The target is the divalent-cation tolerance protein CutA from an unclassified member of the Methanosarcinaceae.

Target sequence: MTNDSNTNYIFIYTTFPTKKSAKKTAQKLIEKKEIVSANIRKHTAIYTYAGKLHDEKEYGCIFKTREDKWKSVEAYVLKKHPYETPVLIKINIDESNSGFQNWVDENLTIIFNQ

The binder is a 76-residue minibinder.

Starting sequence: NPEDRTLSELDEDARDDVIAELIQDVVEETAGPDAKRIRQEYLPELRAVAEAAPDAPFAEIRELLRAVVREILASQ

Structure prediction before any mutation:
């Protein structure tokens, strides 16, 4: 809880066509201290494209981070994403327990210059 | 040698993962700037090609997929 720099914790949702691309993206974002963790799940995606009904497996990712990382995560994911029109959704977290908040704060880039 | 393996050696979950990887690799290497469009438009057909050869080595499945992608490109 802060002023206009009030810390908002977020999930970022995106999907990938392969497990490898999902894991690589998540690992790199963690290395760059843009996210603290990723949950990766295979799921069925049903959609229409080019007049065809698709019923396919893909990999959903929930990235856990703070709102001030949104733009850098968005830029990184869109630059490297295998899909032509990837989904990237910011989900604001209204409330979370203090243990989660502390863990996020400890593991993001706030510690450089120390 | 991982390229000598077959889909029939894998459980269903691992088969899904491998098929997705084989298709992605092939469209990227074969379709160049059209890779994302070809994958997105023809994914059901490409998956069917891979699934029809469960006892073929992965290397052979890649060749089958390449042939299909090249045929699609030639028809456009």
């Amino acid at each position: 809880m802060t002023n206009d720099s009030n810390t908002n914790y977020i999930f970022i949702y995106t999907t990938f066509p392969t497990k490898k691309s999902a894991k690589k993206t998540a690992q790199k974002l963690i290395e760059k201290k843009e996210i603290v963790s990723a949950n990766i799940r295979k799921h069925t995606a049903i959609y229409t494209y080019a007049g065809k009904l698709h019923d396919e497996k893909e990999y959903g990712c929930i990235f856990k981070t703070r709102e001030d990382k949104w733009k850098s995560v968005e830029a990184y994911v869109l630059k490297k994403h295998p899909y032509e029109t990837p989904v990237l959704i910011k989900i604001n977290i209204d409330e979370s327990n203090s243990g989660f908040q502390n863990w996020v704060d400890e593991n993001l880039t706030i510690i450089f210059n120390q | 040698n991982p390229e000598d393996r077959t889909l029939s050696e894998l459980d269903e979950d691992a088969r899904d993962d491998v098929i997705a990887e084989l298709i992605q690799d092939v469209v990227e290497e074969t379709a160049g700037p059209d890779a994302k469009r070809i994958r997105q438009e023809y994914l059901p057909e490409l998956r069917a090609v891979a699934e029809a050869a469960p006892d073929a080595p992965f290397a052979e499945i890649r060749e089958l997929l390449r042939a299909v992608v090249r045929e699609i490109l030639a028809s456009q």

The site on the target includes the loop residues P17 and T18, the helical K19 and K20, strand residues such as K42, Y49, K52, H54 and E56, and a loop running from H81 to T85. The binder meets it with helix 1 (positions 13 to 24) and helix 2 (positions 36 to 47).

All structures and binding changes here are computational predictions, and none is confirmed by measurement. Each variant carries substitutions in the current lead, initially the starting design, and replaces that lead only if it is predicted to bind better.

Problem: Classify the predicted effect of K36R with R39F on affinity: enhancing, neutral or detrimental?

Solution: Strongly enhancing, and this variant becomes the current lead. On helix 2, K36 hydrogen-bonds to the backbone of target H81 and rests against P82 and E84. R36 extends the bonding to the target's L78 and K79 backbone and adds packing on Y83. Binder R39 packs only on target P17, whereas F39 also reaches P82 and Y83. An aromatic ring plausibly suits this patch of proline and tyrosine rings, but the substitutions arrive together, so neither can take the credit alone.

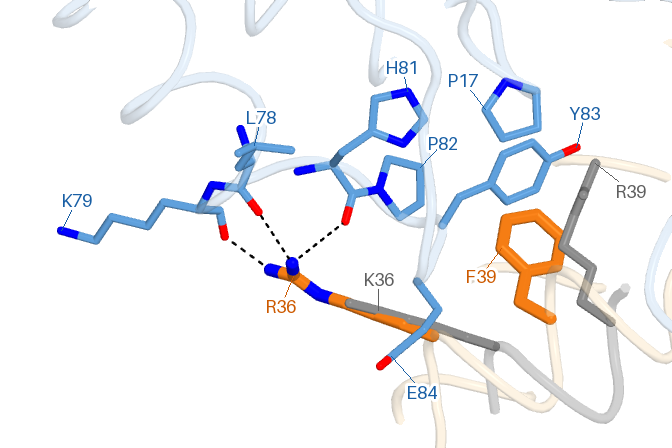
K36R and R39F beside target P17, L78, K79 and H81 to E84, with old side chains in gray, new ones in orange and target residues in blue. These views use one predicted model apiece and draw its polar contacts as dashes; the text counts only contacts that most of the models share.

Problem: You need a binder at least as good as the current lead. Is the D16E, Q40F variant predicted to clear that bar?

Solution: No, it falls far short, and no reliable bound structure emerges. In the lead, D16 on helix 1 lies against target K57. Q40 on helix 2 packs among target Y49, Y83 and T85, and hydrogen-bonds to Y49 and the backbone of E84 and T85. A bulky phenylalanine side chain cannot form those bonds, which may explain the loss, though D16E could contribute.

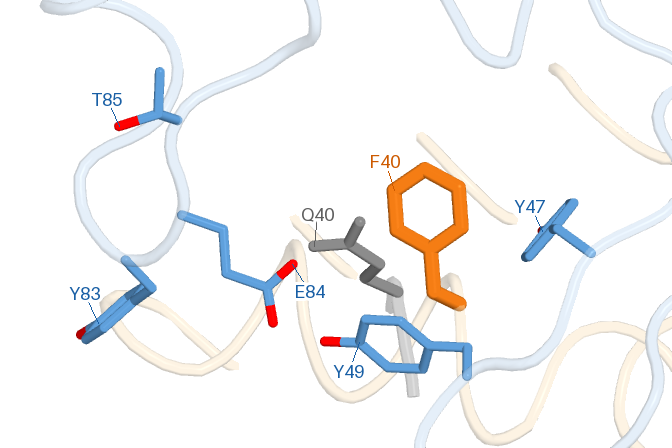
Q40F with target Y47, Y49, Y83, E84 and T85.

Problem: Say whether P44V with E45P raises predicted binding.

Solution: It doesn't; it lowers it sharply. Binder P44 packs on target H54, while V44 touches E56 instead. Binder E45 forms a salt bridge with target K52, but P45 has no lasting contact, and binder E41 also loses its hold on K52. Removing the charge probably hurts, and a proline at this new position may distort helix 2.

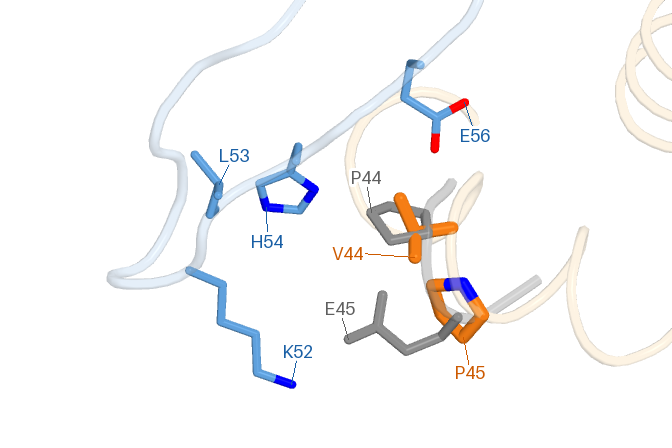
P44V and E45P with target K52, L53, H54 and E56.

Problem: Following D13L and E41D, how does the binder's predicted binding compare with the current lead's?

Solution: It is much weaker. On helix 1, L13 keeps the backbone hydrogen bond that D13 makes to target K42 but cannot keep the salt bridge. On helix 2, E41 packs on target A50 and K52 and bonds to K52 through its backbone, whereas the shorter D41 makes no steady contact. Either the lost charge or the lost reach could be responsible.

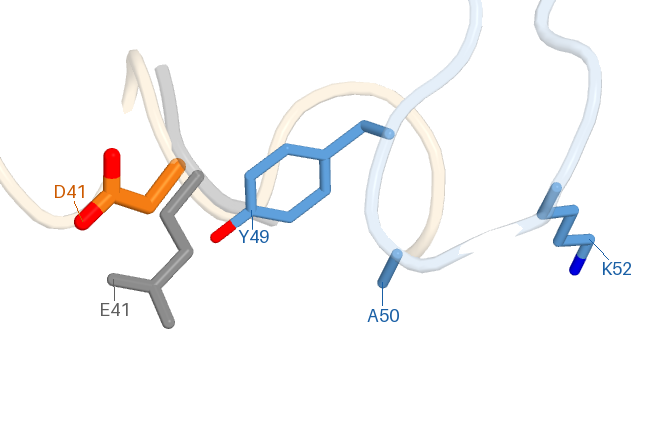
E41D with target Y49, A50 and K52.

Problem: Is Q40T predicted to be enhancing, neutral or detrimental for affinity?

Solution: Strongly detrimental. T40 still touches target Y49 and bonds to the E84 backbone. It gives up glutamine's hydrogen bonds to Y49 and the T85 backbone, along with the packing on Y83 and T85. Polarity alone is apparently not enough here: glutamine's length and its amide, which both donates and accepts hydrogen bonds, seem necessary to span these residues.

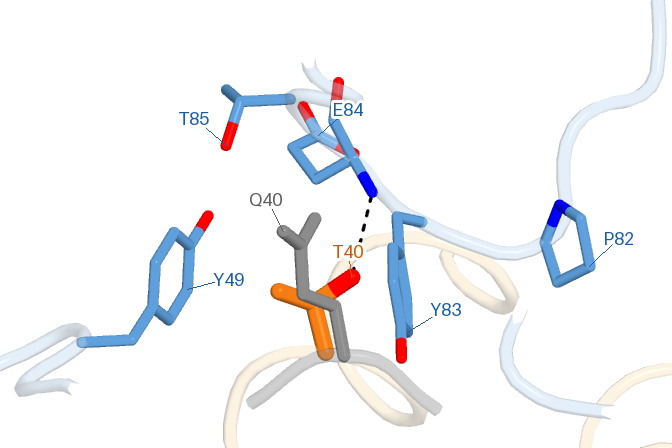
Q40T with target Y49 and P82 to T85.

Problem: Is the R36L, P44L variant expected to at least match the current lead?

Solution: No, it falls well below it, and the model cannot place the binder with confidence. Leucine has no side-chain donor to replace the bonds from R36 to the target backbone at L78, K79 and H81. That is a plausible cause, but the loss of binder P44, which rests on target H54, may matter too.

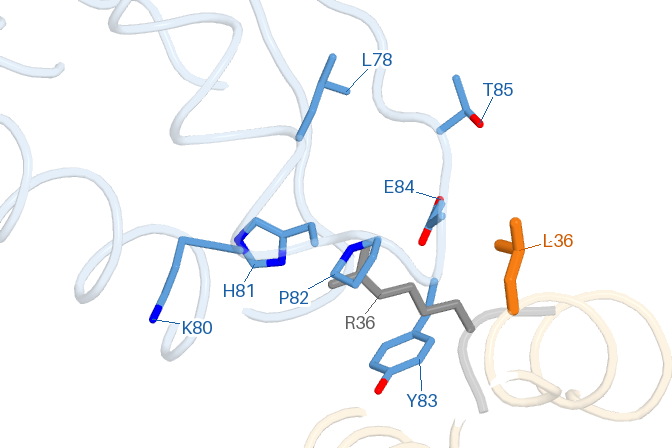
R36L with target L78 and K80 to T85.

Problem: Does R37V raise predicted binding?

Solution: It doesn't; it lowers it. On helix 2, R37 only grazes target E84, while V37 packs against it. Meanwhile binder Q40 loses its contacts with target Y49, although it gains a hydrogen bond to T85. The shift at Q40, or the loss of a positive charge near E84, may outweigh the added packing.

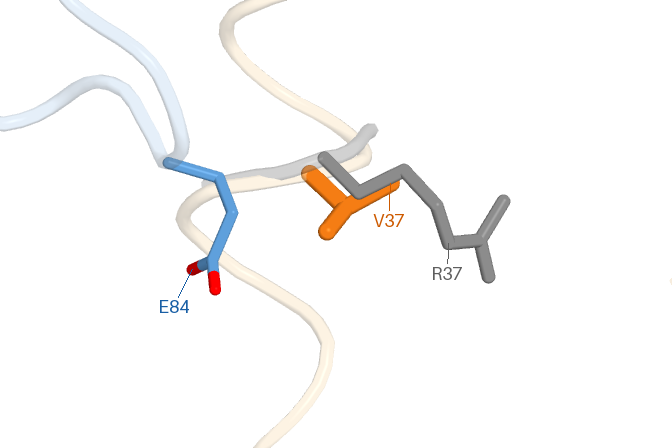
R37V with target E84.

Problem: With R37L and Q40R in place, how does modelled binding compare with the current lead's?

Solution: It is far worse, with no dependable binding geometry. R37L again removes the charge near target E84. Arginine at binder position 40 is longer than glutamine and lacks its hydrogen-bond acceptor, so it may fit poorly between target Y49 and T85. The two effects cannot be separated.

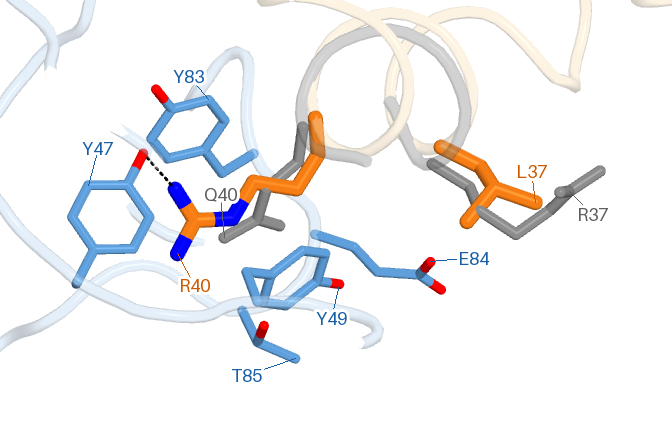
R37L and Q40R with target Y47, Y49, Y83, E84 and T85.

Problem: Classify the predicted effect of L43R on affinity: enhancing, neutral or detrimental?

Solution: Enhancing, so L43R joins K36R and R39F in the current lead. On helix 2, L43 merely packs on target E56. R43 keeps that packing and adds a salt bridge to E56. It also lies against target P17 and hydrogen-bonds to Y83 and the backbone of P17 and K57. A long, positive side chain rich in donors appears to suit this acidic, polar spot better than a hydrocarbon does.

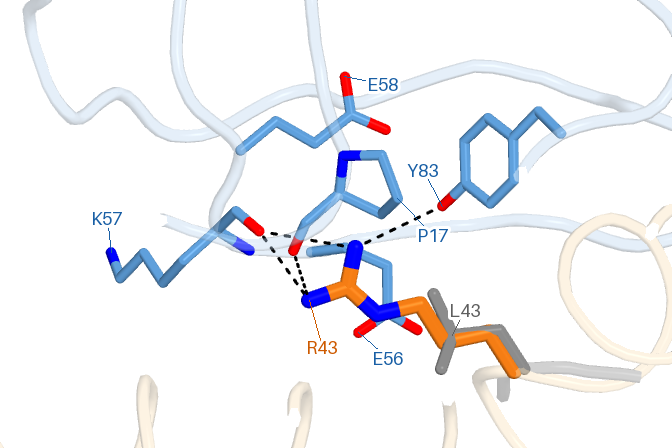
L43R with target P17, E56, K57, E58 and Y83.

Problem: You need to match or beat the current lead. Is F39M with R43Y predicted to do so?

Solution: No, it misses by a wide margin. M39 touches the same target residues as F39: P17, P82 and Y83. Y43, however, keeps only the packing on target E56 and loses arginine's salt bridge and hydrogen bonds. The contacts point toward position 43, though a cost from methionine is not excluded.

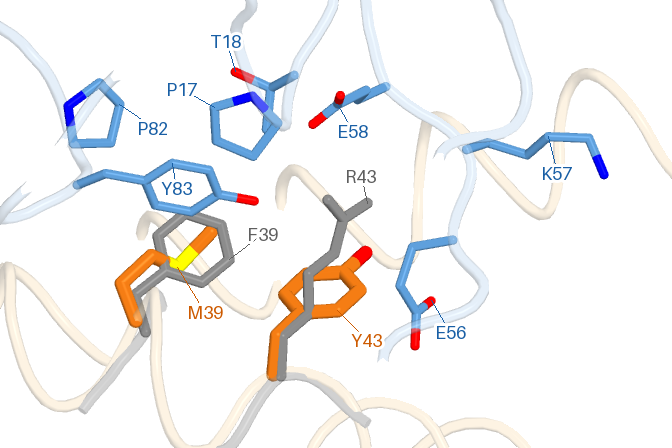
F39M and R43Y with target P17, T18, E56 to E58, P82 and Y83.

Problem: Say whether R36K raises predicted binding.

Solution: It doesn't; binding is about flat, and the lead keeps R36. In this setting K36 reproduces arginine's bonds to the backbone of target L78, K79 and H81 and its packing on P82, Y83 and E84. Either long, positive donor seems able to serve the carbonyls at the end of this target helix. This suggests that R39F supplies much of the first variant's gain, although the background now differs.

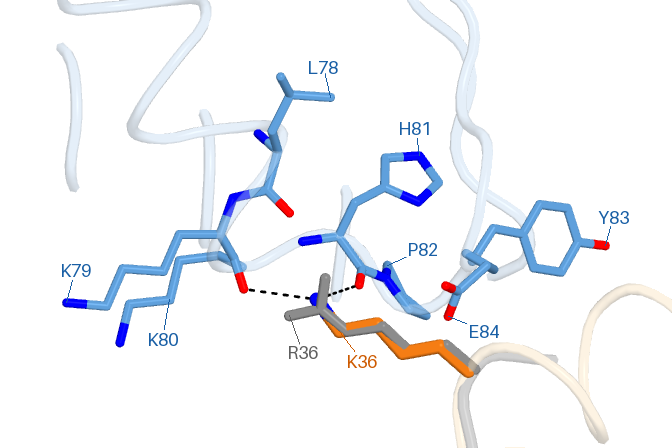
R36K with target L78 to E84.

Problem: Following R43Q, how does predicted binding compare with the current lead's?

Solution: It is weaker. Q43 still packs on target E56 and hydrogen-bonds to Y83, but it loses the salt bridge, the packing on P17 and the bonds to the P17 and K57 backbone. A shorter, neutral amide appears to do only part of arginine's job.

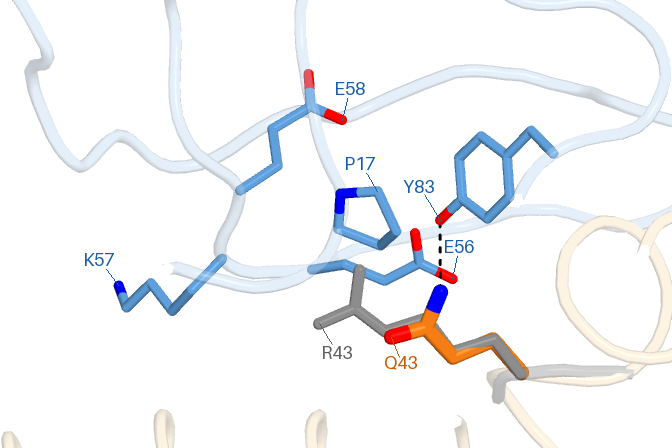
R43Q with target P17, E56, K57, E58 and Y83.

Problem: Is Q24K with R47F predicted to enhance affinity, leave it unchanged or reduce it?

Solution: It reduces it. On helix 1, K24 keeps glutamine's packing on target T18 and P82 but drops the hydrogen bond to T18. On helix 2, R47 forms a salt bridge with target E56, whereas F47 finds no stable partner. Binder E21 picks up bonds to target T18 and the K20 backbone, apparently without making up for these losses.

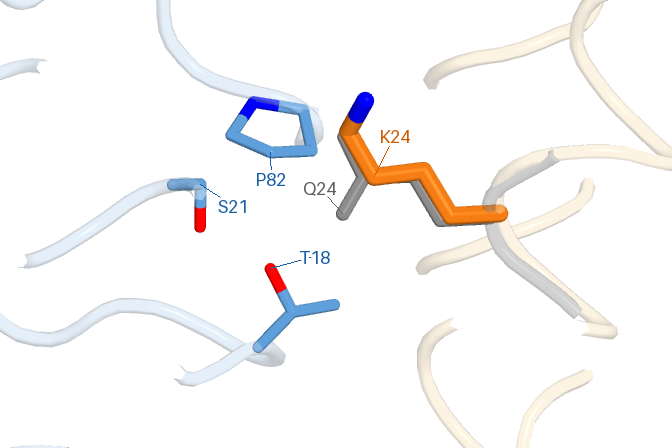
Q24K with target T18, S21 and P82.

Problem: Is the D16V, P44D variant expected to be at least as good as the current lead?

Solution: No, it falls short. V16 still packs on target K57 but lacks the salt bridge from D16 to target K42. D44 keeps proline's contact with target H54 and adds packing and a backbone hydrogen bond with E56, but it also brings a negative charge close to that glutamate. Repulsion, the lost salt bridge or both may explain the decline.

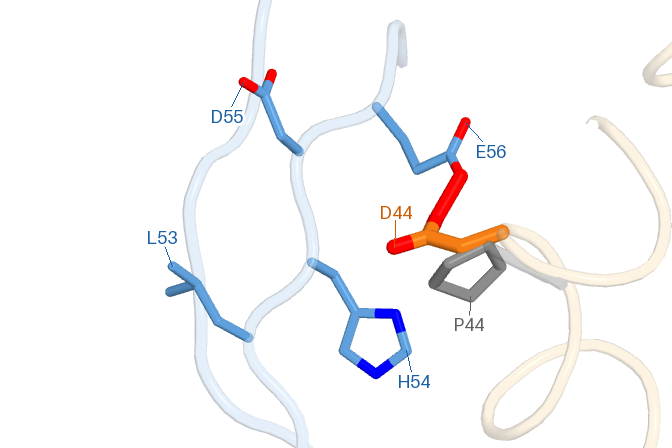
P44D with target L53, H54, D55 and E56.

Problem: Does F39V increase computed binding?

Solution: It doesn't; it decreases it. F39 spans target P17, P82 and Y83, while the small V39 reaches only Y83. As the only substitution, it suggests that hydrophobicity is not sufficient here and that the side chain must be large enough to cover both prolines as well.

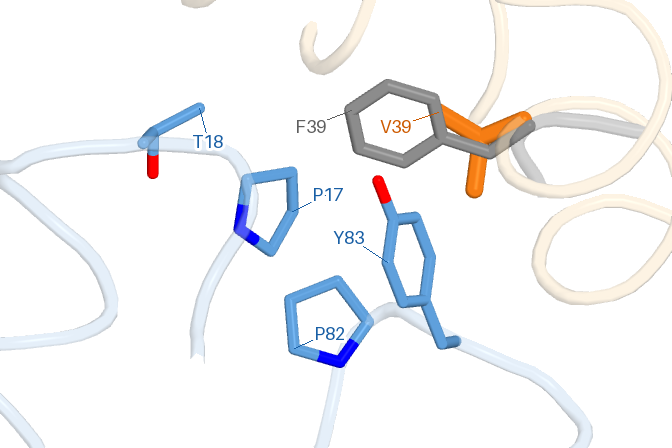
F39V with target P17, T18, P82 and Y83.

Problem: After Q24H and F39L, how does the binder compare with the current lead in predicted binding?

Solution: It binds less well. H24 packs on target T18 and P82 but loses glutamine's hydrogen bond to T18. L39 covers target P82 and Y83 but misses P17. The reduced coverage resembles that of V39, though either substitution could be at fault.

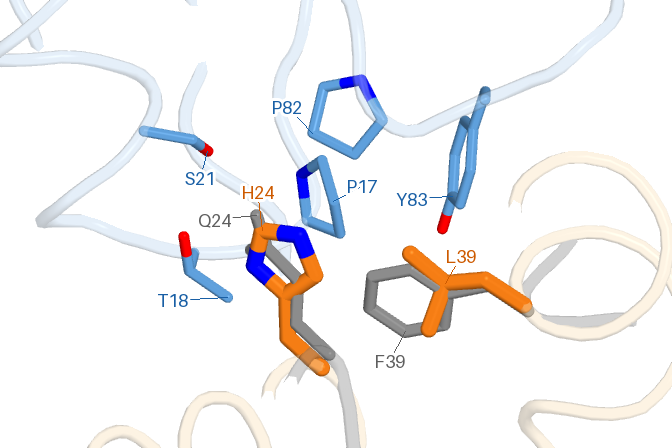
Q24H and F39L with target P17, T18, S21, P82 and Y83.

Problem: Classify the predicted effect of P44D with E45D: enhancing, neutral or detrimental?

Solution: Detrimental. D44 again sits near the like charge of target E56, this time without proline's packing on H54, and binder R47 stops packing on E56. D45 preserves the salt bridge to target K52 but not glutamate's packing against it. Both variants containing D44 fare worse, which is consistent with repulsion, though neither tests it alone.

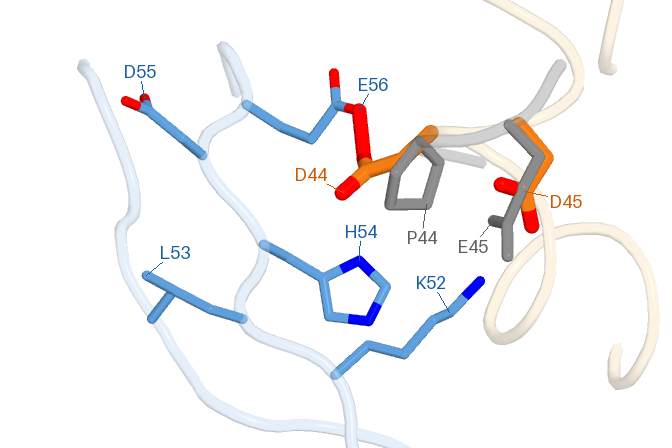
P44D and E45D with target K52 to E56.

The best design overall carries K36R, R39F and L43R. It is predicted to bind far better than the starting design, and its interface is modelled with confidence.

Final sequence: NPEDRTLSELDEDARDDVIAELIQDVVEETAGPDARRIFQEYRPELRAVAEAAPDAPFAEIRELLRAVVREILASQ

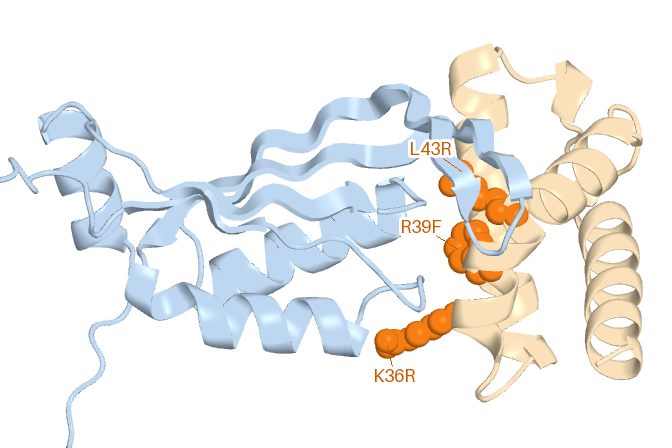
The final complex, with the target in pale blue, the binder in pale orange and side chains that differ from the start as orange spheres.

The predictions favor a binder whose helix 2 carries the core of the interface. Position 36 suits arginine or lysine, which bond to the target backbone at L78, K79 and H81. Position 39 favors phenylalanine, spread across target P17, P82 and Y83. Position 40 favors glutamine, linking target Y49 to the E84 and T85 backbone. Position 43 favors arginine, which pairs with target E56 and bonds to the surrounding backbone and Y83.

Around this core, the predictions support keeping binder R37 near target E84. With less certainty, since these positions change only in pairs, they also support binder D13 and D16 at target K42, Q24 at target T18, E41 and E45 at target K52, P44 at target H54, and R47 at target E56. They argue against shortening the side chains at 39, 40 or 43, trading salt bridges or hydrogen bonds for nonpolar bulk, placing an acid beside target E56, and introducing proline at binder position 45.